Interviewer: What is the target?

Designer: It is a ketosteroid isomerase-like protein from Pseudonocardiaceae, possibly one domain of the full protein.

Interviewer: Here is the target sequence: MERIGHVGLRTDIRDENTRPLSTFELVQSLLARLGAQDAEGLTRLFAPQVEWRATDPTSSRWRCGVRTRREIESFFLATFSALGLEGLTVRRLLVDGEDAVVLGTARWRTVATTAVHEADFVLSVSVHRGVVDEYWLMQETVDPPSGSEPVRMR

And here is the starting design, a 66-residue minibinder: MILDESDFSVTAAGMFIIAFAEKFGKKYKNKEENIPFFDEKENAEYKYTVKFDKDGNYTITRTRLN

A model of the two together, with the target as the first chain:
């Protein structure tokens, strides 16, 4: 295999119709499609139902629940319409069997305010039958793009 | 499972160690893992020790090495 100098739309793996992607390959595809802001392509990497977790460090609340592919696509579409992801760097990747944990850094811009933020993140996933069925994103505490309504959580 | 997140910074290292412990508890029962991190902002080298019990529950300890 030659260089891996480009991401997102690499289609040399289109043959996955004959075998499932490995955990490592799925994580690579997930990260590449995140970097490309490809909400539709991201959604195809997920199982029909996914154990979903997301942390909002500014509110200190956990959002856990089972999500469908439609809900996940809506989440990514909304996220990319509010935030422009301008850079994504992997610092550590641990894969063991069906599980992976990623430590990385993301640089993103709030569309409403044009403010640029860079923050570390941790992504934990589980993969079964060639698709992601558990997704947990933790982000370093930042001032989020909160020019919208401040949320009273109780 | 009960997480004592009040004892850890929300830094990237802490988040990674928590995610590791949460994800791999079943695989690491009765094991101890030591994971080093260097914090450039503090110029500090840390060692995170994750101890897993027989059920896959864990405790996390951070030790400054320098």
């Amino acid at each position: 295999m030659e260089r891996i100098g480009h991401v997102g739309l690499r289609t040399d793996i289109r043959d996955e119709n004959t075998r499932p992607l490995s955990t490592f390959e799925l994580v690579q595809s997930l990260l590449a499609r995140l970097g490309a802001q490809d909400a539709e392509g991201l959604t195809r990497l997920f199982a029909p139902q996914v154990e979903w977790r997301a942390t909002d460090p500014t509110s200190s609340r956990w959002r856990c629940g089972v999500r469908t592919r439609r809900e996940i696509e809506s989440f990514f579409l909304a996220t990319f319409s509010a935030l422009g992801l301008e850079g994504l760097t992997v610092r550590r990747l641990l894969v063991d069997g069906e599980d992976a944990v990623v430590l990385g850094t993301a640089r993103w811009r709030t569309v409403a305010t044009t403010a640029v933020h860079e923050a570390d993140f941790v992504l934990s996933v589980s993969v079964h039958r060639g698709v992601v069925d558990e997704y947990w994103l933790m982000q370093e505490t930042v001032d989020p793009p909160s020019g919208s309504e401040p949320v009273r959580m109780r | 499972m009960i997480l004592d997140e009040s004892d850890f910074s929300v830094t990237a290292a802490g988040m990674f160690i928590i995610a590791f412990a949460e994800k791999f508890g079943k695989k690491y029962k009765n094991k101890e893992e030591n994971i080093p991190f260097f914090d450039e902002k503090e110029n500090a080298e840390y060692k995170y020790t994750v101890k897993f019990d027989k059920d896959g529950n864990y405790t996390i300890t951070r030790t400054r090495l320098n």

Where does it sit?

Designer: It lies across the target's strands, where the hydrophobic L94, V101, L103, V122 and M138 are bordered by charged residues such as R91, R92, D96, D99 and E134. The binder's first helix makes most of the contacts, and its first strand runs beside target R92. All structures and outcomes here are computed predictions, untested by experiment.

Interviewer: What happens with M to Y at position 15?

Designer: Predicted affinity falls. In the binder's helix, M15 rests against target V122, M138, Q139 and E140, whereas the mutant has no reliable pose. A rigid aromatic ring may fit poorly where flexible methionine can adapt.

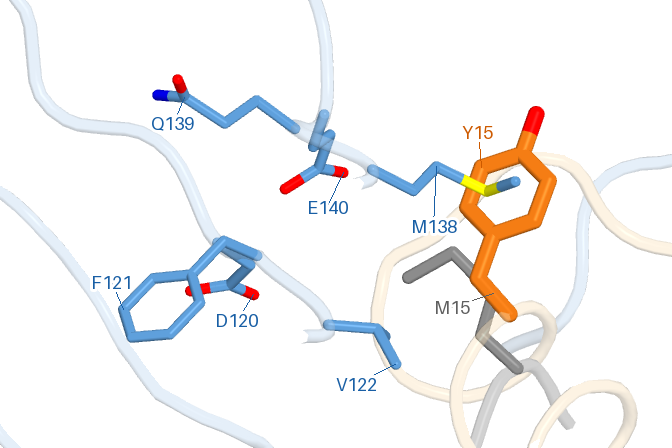
M to Y at position 15 near target V122, M138 and E140, with the old side chain gray, the new one orange and target residues blue. In every panel, a dashed line is a polar contact in that particular model; some don't hold up in repeat predictions, and the text doesn't count them.

Interviewer: And K to P at position 23?

Designer: That lowers predicted affinity, and the binder cannot be placed confidently. Its K23 lies against target D99, V101 and S124, hydrogen bonds to S126 and forms a salt bridge with E134. Proline offers neither the reach nor the charge, and it probably disturbs the helix.

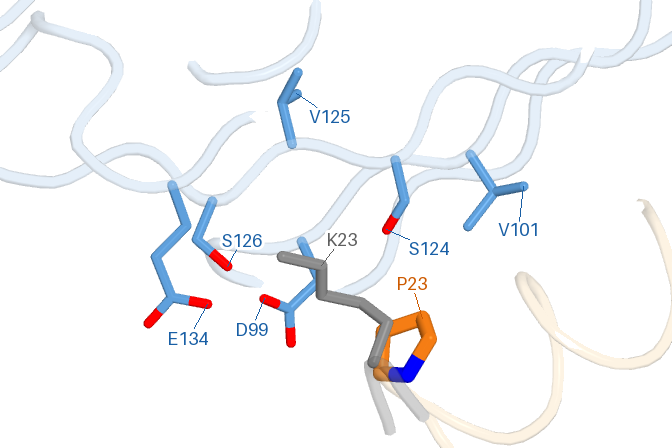
K to P at position 23, with target D99, S126 and E134.

Interviewer: How about I to E at position 35?

Designer: Predicted affinity drops, leaving the pose uncertain. I35, in the binder's first strand, only grazes target R92, so its contacts do not explain the loss. Evidently, an acid near an arginine is no guarantee of a gain.

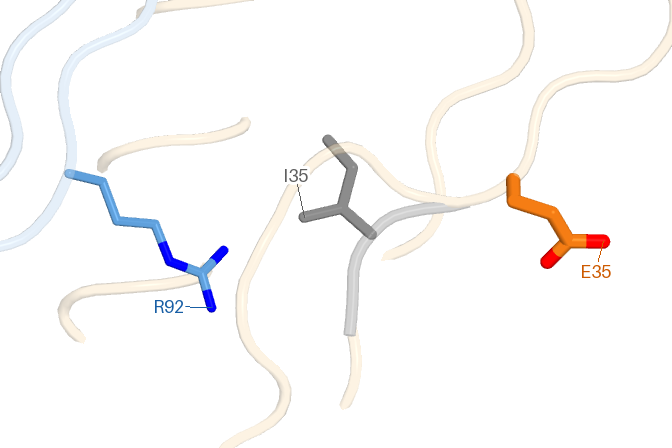
I to E at position 35, overlaid on the earlier pose, with target R92.

Interviewer: What does K to D at position 23 do?

Designer: It brings predicted affinity down, with no dependable pose. A short, negative side chain replaces the lysine that pairs with target E134 and lies beside D99, so charge repulsion is a plausible cause.

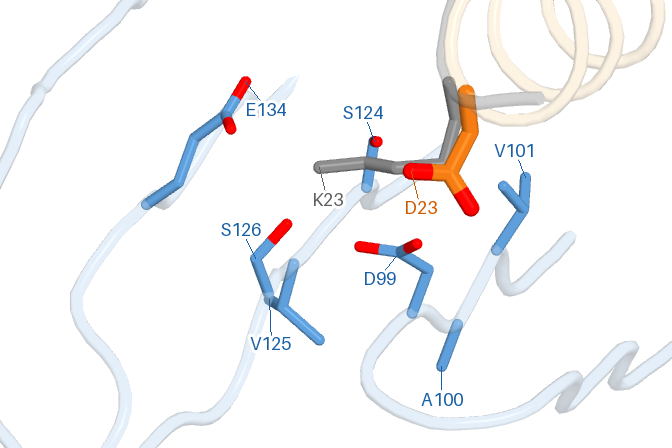
K to D at position 23, overlaid on the earlier pose, with target D99, S126 and E134.

Interviewer: And K to R at position 23?

Designer: Predicted affinity rises sharply, making this mutant the current lead. R23 keeps the salt bridge with target E134 and the packing on D99, V101 and S124, adds V125, and hydrogen bonds to S124 instead of S126. The pose shifts, and binder F16 gains target V102. Arginine's broad, flat guanidinium group seems to preserve the charge pairing while covering more surface.

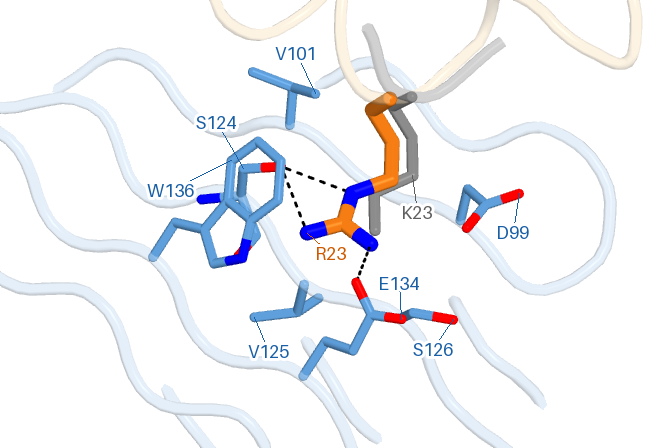
K to R at position 23, with target D99, S124, V125 and E134.

Interviewer: What about F to Y at position 37?

Designer: The fall in predicted affinity is large. F37, on the binder's strand, lies against target R92 and L103, but the tyrosine mutant has no trustworthy placement. The added hydroxyl may be hard to accommodate in this packing arrangement.

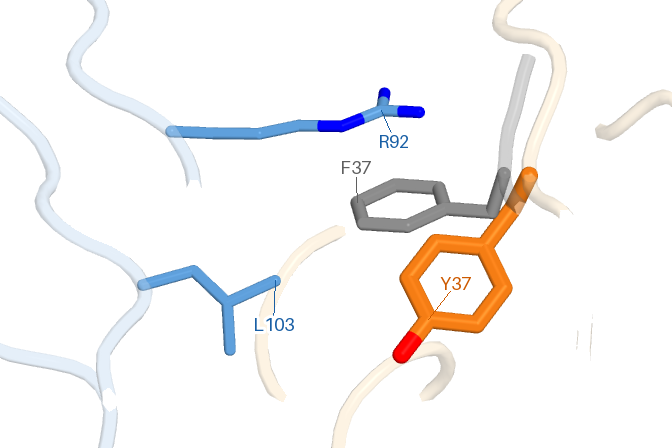
F to Y at position 37, with target R92 and L103.

Interviewer: How does the binder fare with V to T at position 10, A to M at 12 and F to Q at 24?

Designer: Predicted affinity falls steeply, and no clear pose emerges. In the current lead, V10 brushes target E140 from a loop, A12 sits against D120, and F24 covers D96 and D99. Methionine might crowd the interface, and glutamine gives up an aromatic surface, but the effects cannot be separated.

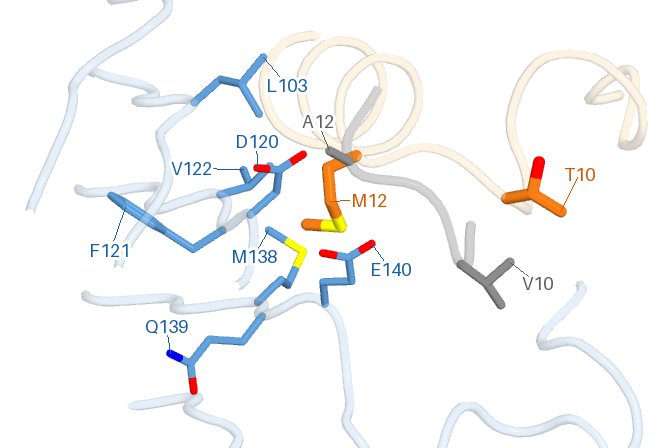
A to M at position 12 and V to T at 10, with target D120, V122 and E140.

Interviewer: And F to L at position 20?

Designer: Predicted affinity declines. Like the phenylalanine in this helix position, L20 touches target L94, and it also reaches V101. The pose shifts, with binder M15 gaining target D120 and binder F16 losing V102. The larger ring may seat the helix better, even though leucine touches an additional residue.

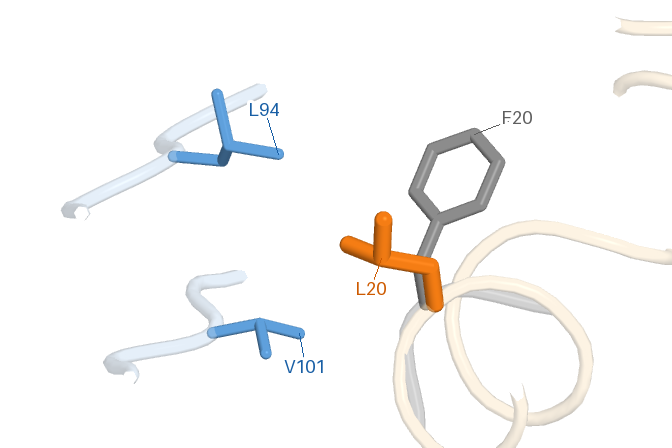
F to L at position 20, with target L94 and V101.

Interviewer: What comes of A to F at position 19 with F to Y at 37?

Designer: Together they lower predicted affinity. Binder A19 only skims target V101, V122 and M138, while F19 presses against W62, V101, V122, S124, W136 and M153. Y37 keeps L103 but trades R92 for R91, to which it hydrogen bonds. As the pose shifts, binder M15 exchanges target E140 for W62, and binder F16 and R23 gain V122 and W136, respectively. The loss is milder than with Y37 alone, so F19 may partly compensate.

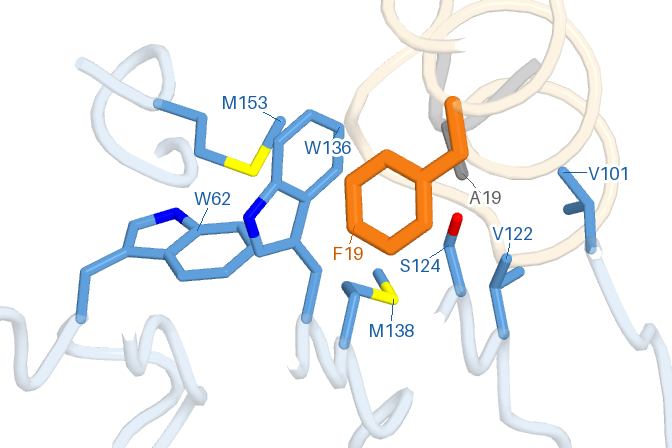
A to F at position 19, with target W62, V101, V122 and W136.

Interviewer: How about M to T at position 15 with F to I at 24?

Designer: Predicted affinity drops a long way, and the pose becomes unreliable. Binder M15 normally reaches target V122 and M138, while F24 lies over D96 and D99. Both replacements are smaller and branch near the backbone, which could cost packing and helix stability. Either could be responsible.

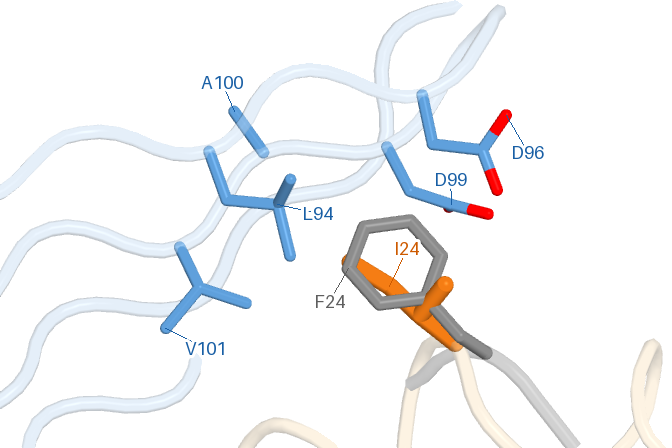
F to I at position 24, with target L94, D96 and D99.

Interviewer: And M to R at position 15, F to M at 16 and E to D at 22?

Designer: There is a large fall in predicted affinity, without a convincing pose. The mutations put a charge where binder M15 meets target V122 and M138, remove the F16 ring that spans R92, L94, V101, V102 and L103, and shorten E22, which leans on W136. Any of these could hurt the fit.

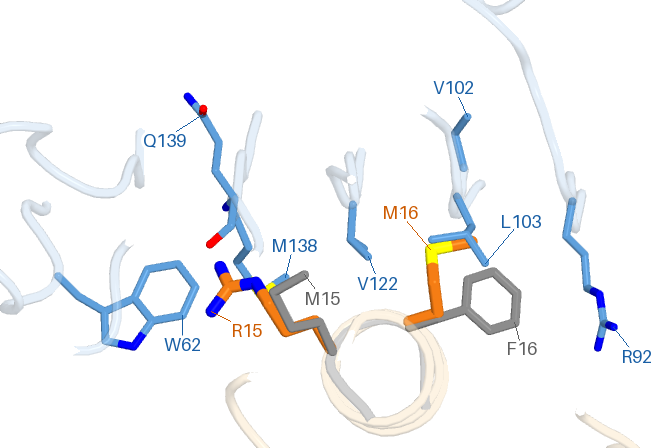
F to M at position 16 and M to R at 15, overlaid on the earlier pose, with target R92, L103, V122 and M138.

Interviewer: What about V to I at position 10 with R to H at 23?

Designer: Predicted affinity falls heavily, and the binder's placement is unresolved. Its V10 hardly meets target E140, whereas R23 bonds with S124 and E134. Histidine is shorter and mostly neutral, making it the likelier cause, although this pair does not isolate it.

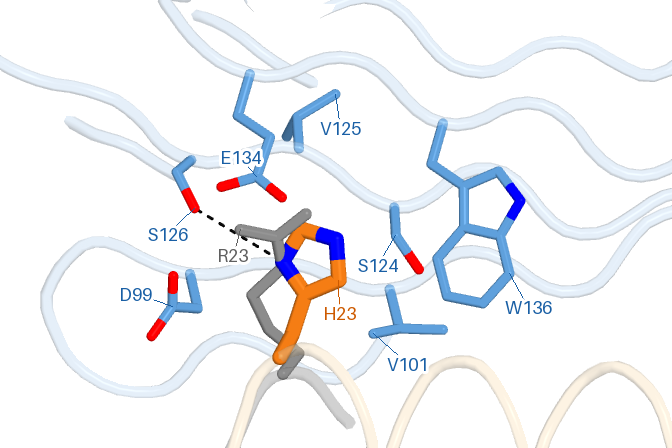
R to H at position 23, with target D99, S124 and E134.

Interviewer: And V to G at position 10 with A to D at 13?

Designer: Predicted affinity rises, and both mutations enter the current lead. G10, like valine, only brushes target E140. Binder A13 has no lasting contact, but D13 forms a salt bridge from the helix to target R91, and the pose shifts. That charge pair is a plausible reason, though glycine's flexibility may contribute.

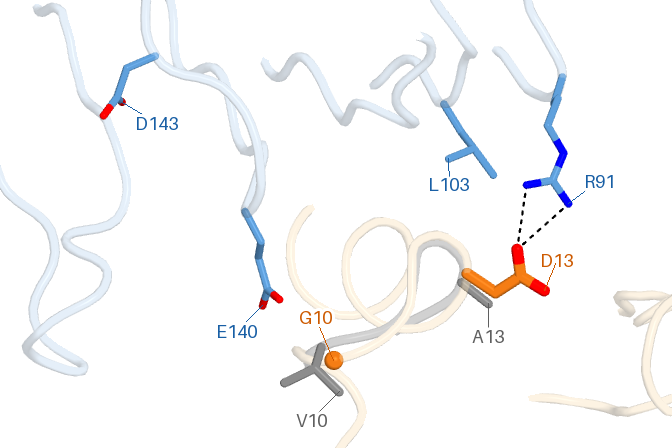
V to G at position 10 and A to D at 13, with target R91 and E140.

Interviewer: What happens with E to I at position 5, S to A at 9 and F to L at 37?

Designer: Predicted affinity holds about level, so the current lead stays. Binder loop positions 5 and 9 make no steady contact before or after. L37 packs against target R92 and L103 as phenylalanine does, suggesting that a ring is dispensable there. Binder F38 gains a backbone hydrogen bond to target R91, while binder M15 loses V122.

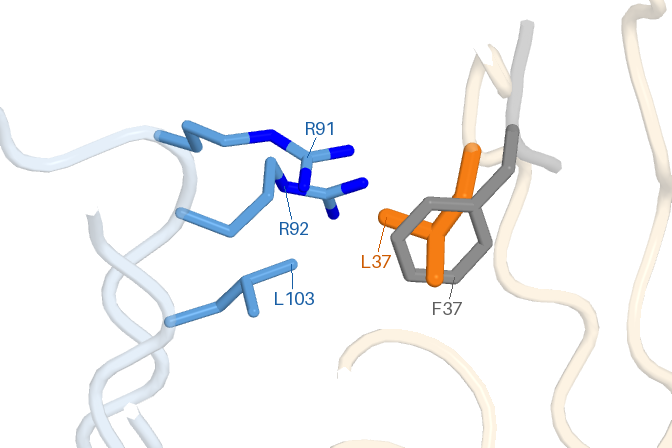
F to L at position 37, with target R91, R92 and L103.

Interviewer: How about D to A at position 7, P to D at 36 and F to L at 37?

Designer: Predicted affinity plunges, and no pose is credible. In the current lead, loop residue D7 has no stable target contact, P36 makes a backbone hydrogen bond to target R92, and F37 lies against R92 and L103. These contacts give no clear explanation.

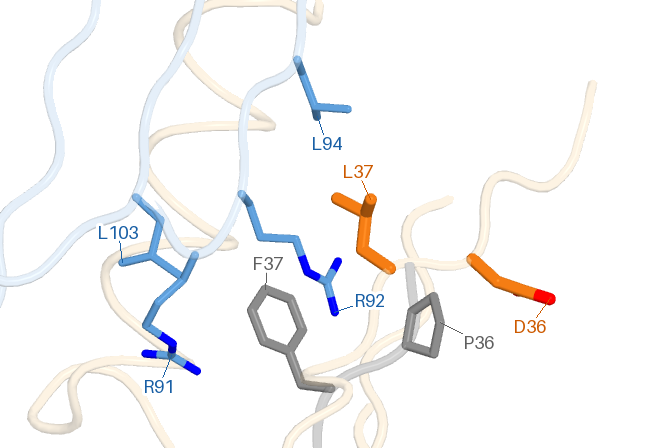
F to L at position 37 and P to D at 36, overlaid on the earlier pose, with target R91, R92 and L103.

Interviewer: And P to D at position 36, F to L at 37 and K to R at 47?

Designer: Predicted affinity rises, and this mutant becomes the current lead. D36 keeps the backbone bond to target R92, and L37 keeps the packing on R92 and L103. Position 47, in the binder's second strand, has no steady contact either way. Binder F24 gains target L94 and binder F38 gains a backbone bond to R91, while M15 loses V122. The previous mutant shares D36 and L37, so the contrast points to losing D7, gaining R47 or both, for reasons the contacts leave open.

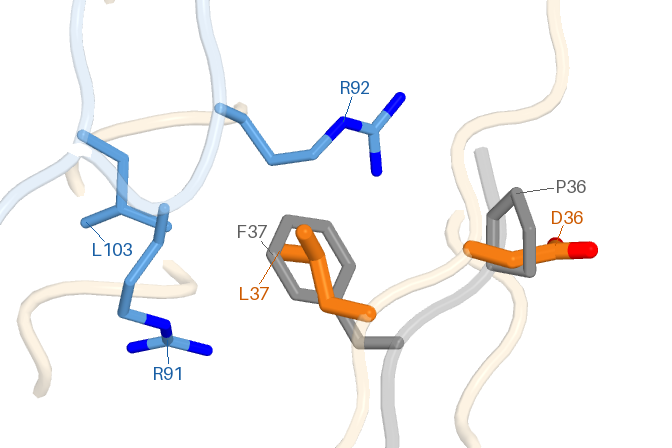
F to L at position 37 and P to D at 36, with target R91, R92 and L103.

Interviewer: Which design comes out best overall?

Designer: That last mutant, which carries G10, D13, R23, D36, L37 and R47. It has a confidently modelled interface and far higher predicted affinity than the start.

Its sequence is: MILDESDFSGTADGMFIIAFAERFGKKYKNKEENIDLFDEKENAEYRYTVKFDKDGNYTITRTRLN

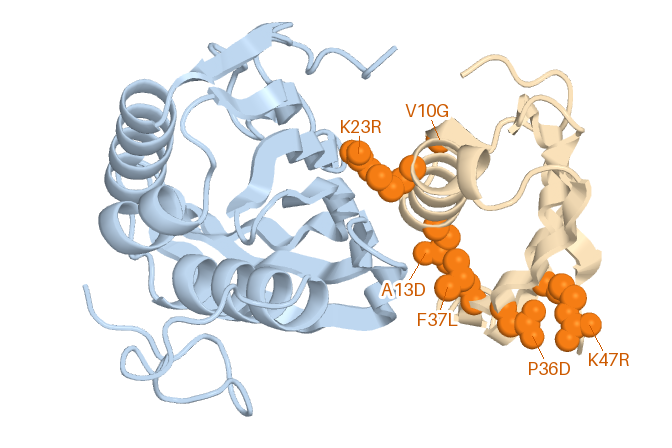
The final complex, with the target pale blue, the binder pale orange and side chains that differ from the start as orange spheres.

Interviewer: So what does this target want from a binder?

Designer: The predictions favor a helix with a hydrophobic face and matched charges around it. Binder F16 and F20 cover the patch around target L94, flexible M15 meets M138, and F24 extends from L94 to A100. The clearest single gain is arginine at 23, pairing with target E134 and bonding to S124. Binder D13 pairs with target R91, while binder K27 and Y28 engage the acidic edge at D96 and D99.

Alongside, the predictions favor a strand whose positions 36 and 38 make backbone bonds to target R92 and R91, with leucine or phenylalanine at 37 against L103. They disfavor proline or aspartate at 23, tyrosine at 15 or 37, leucine at 20 and glutamate at 35. Replacing F16, F24 or R23 also looks risky, though for the final design that evidence comes from combined mutations.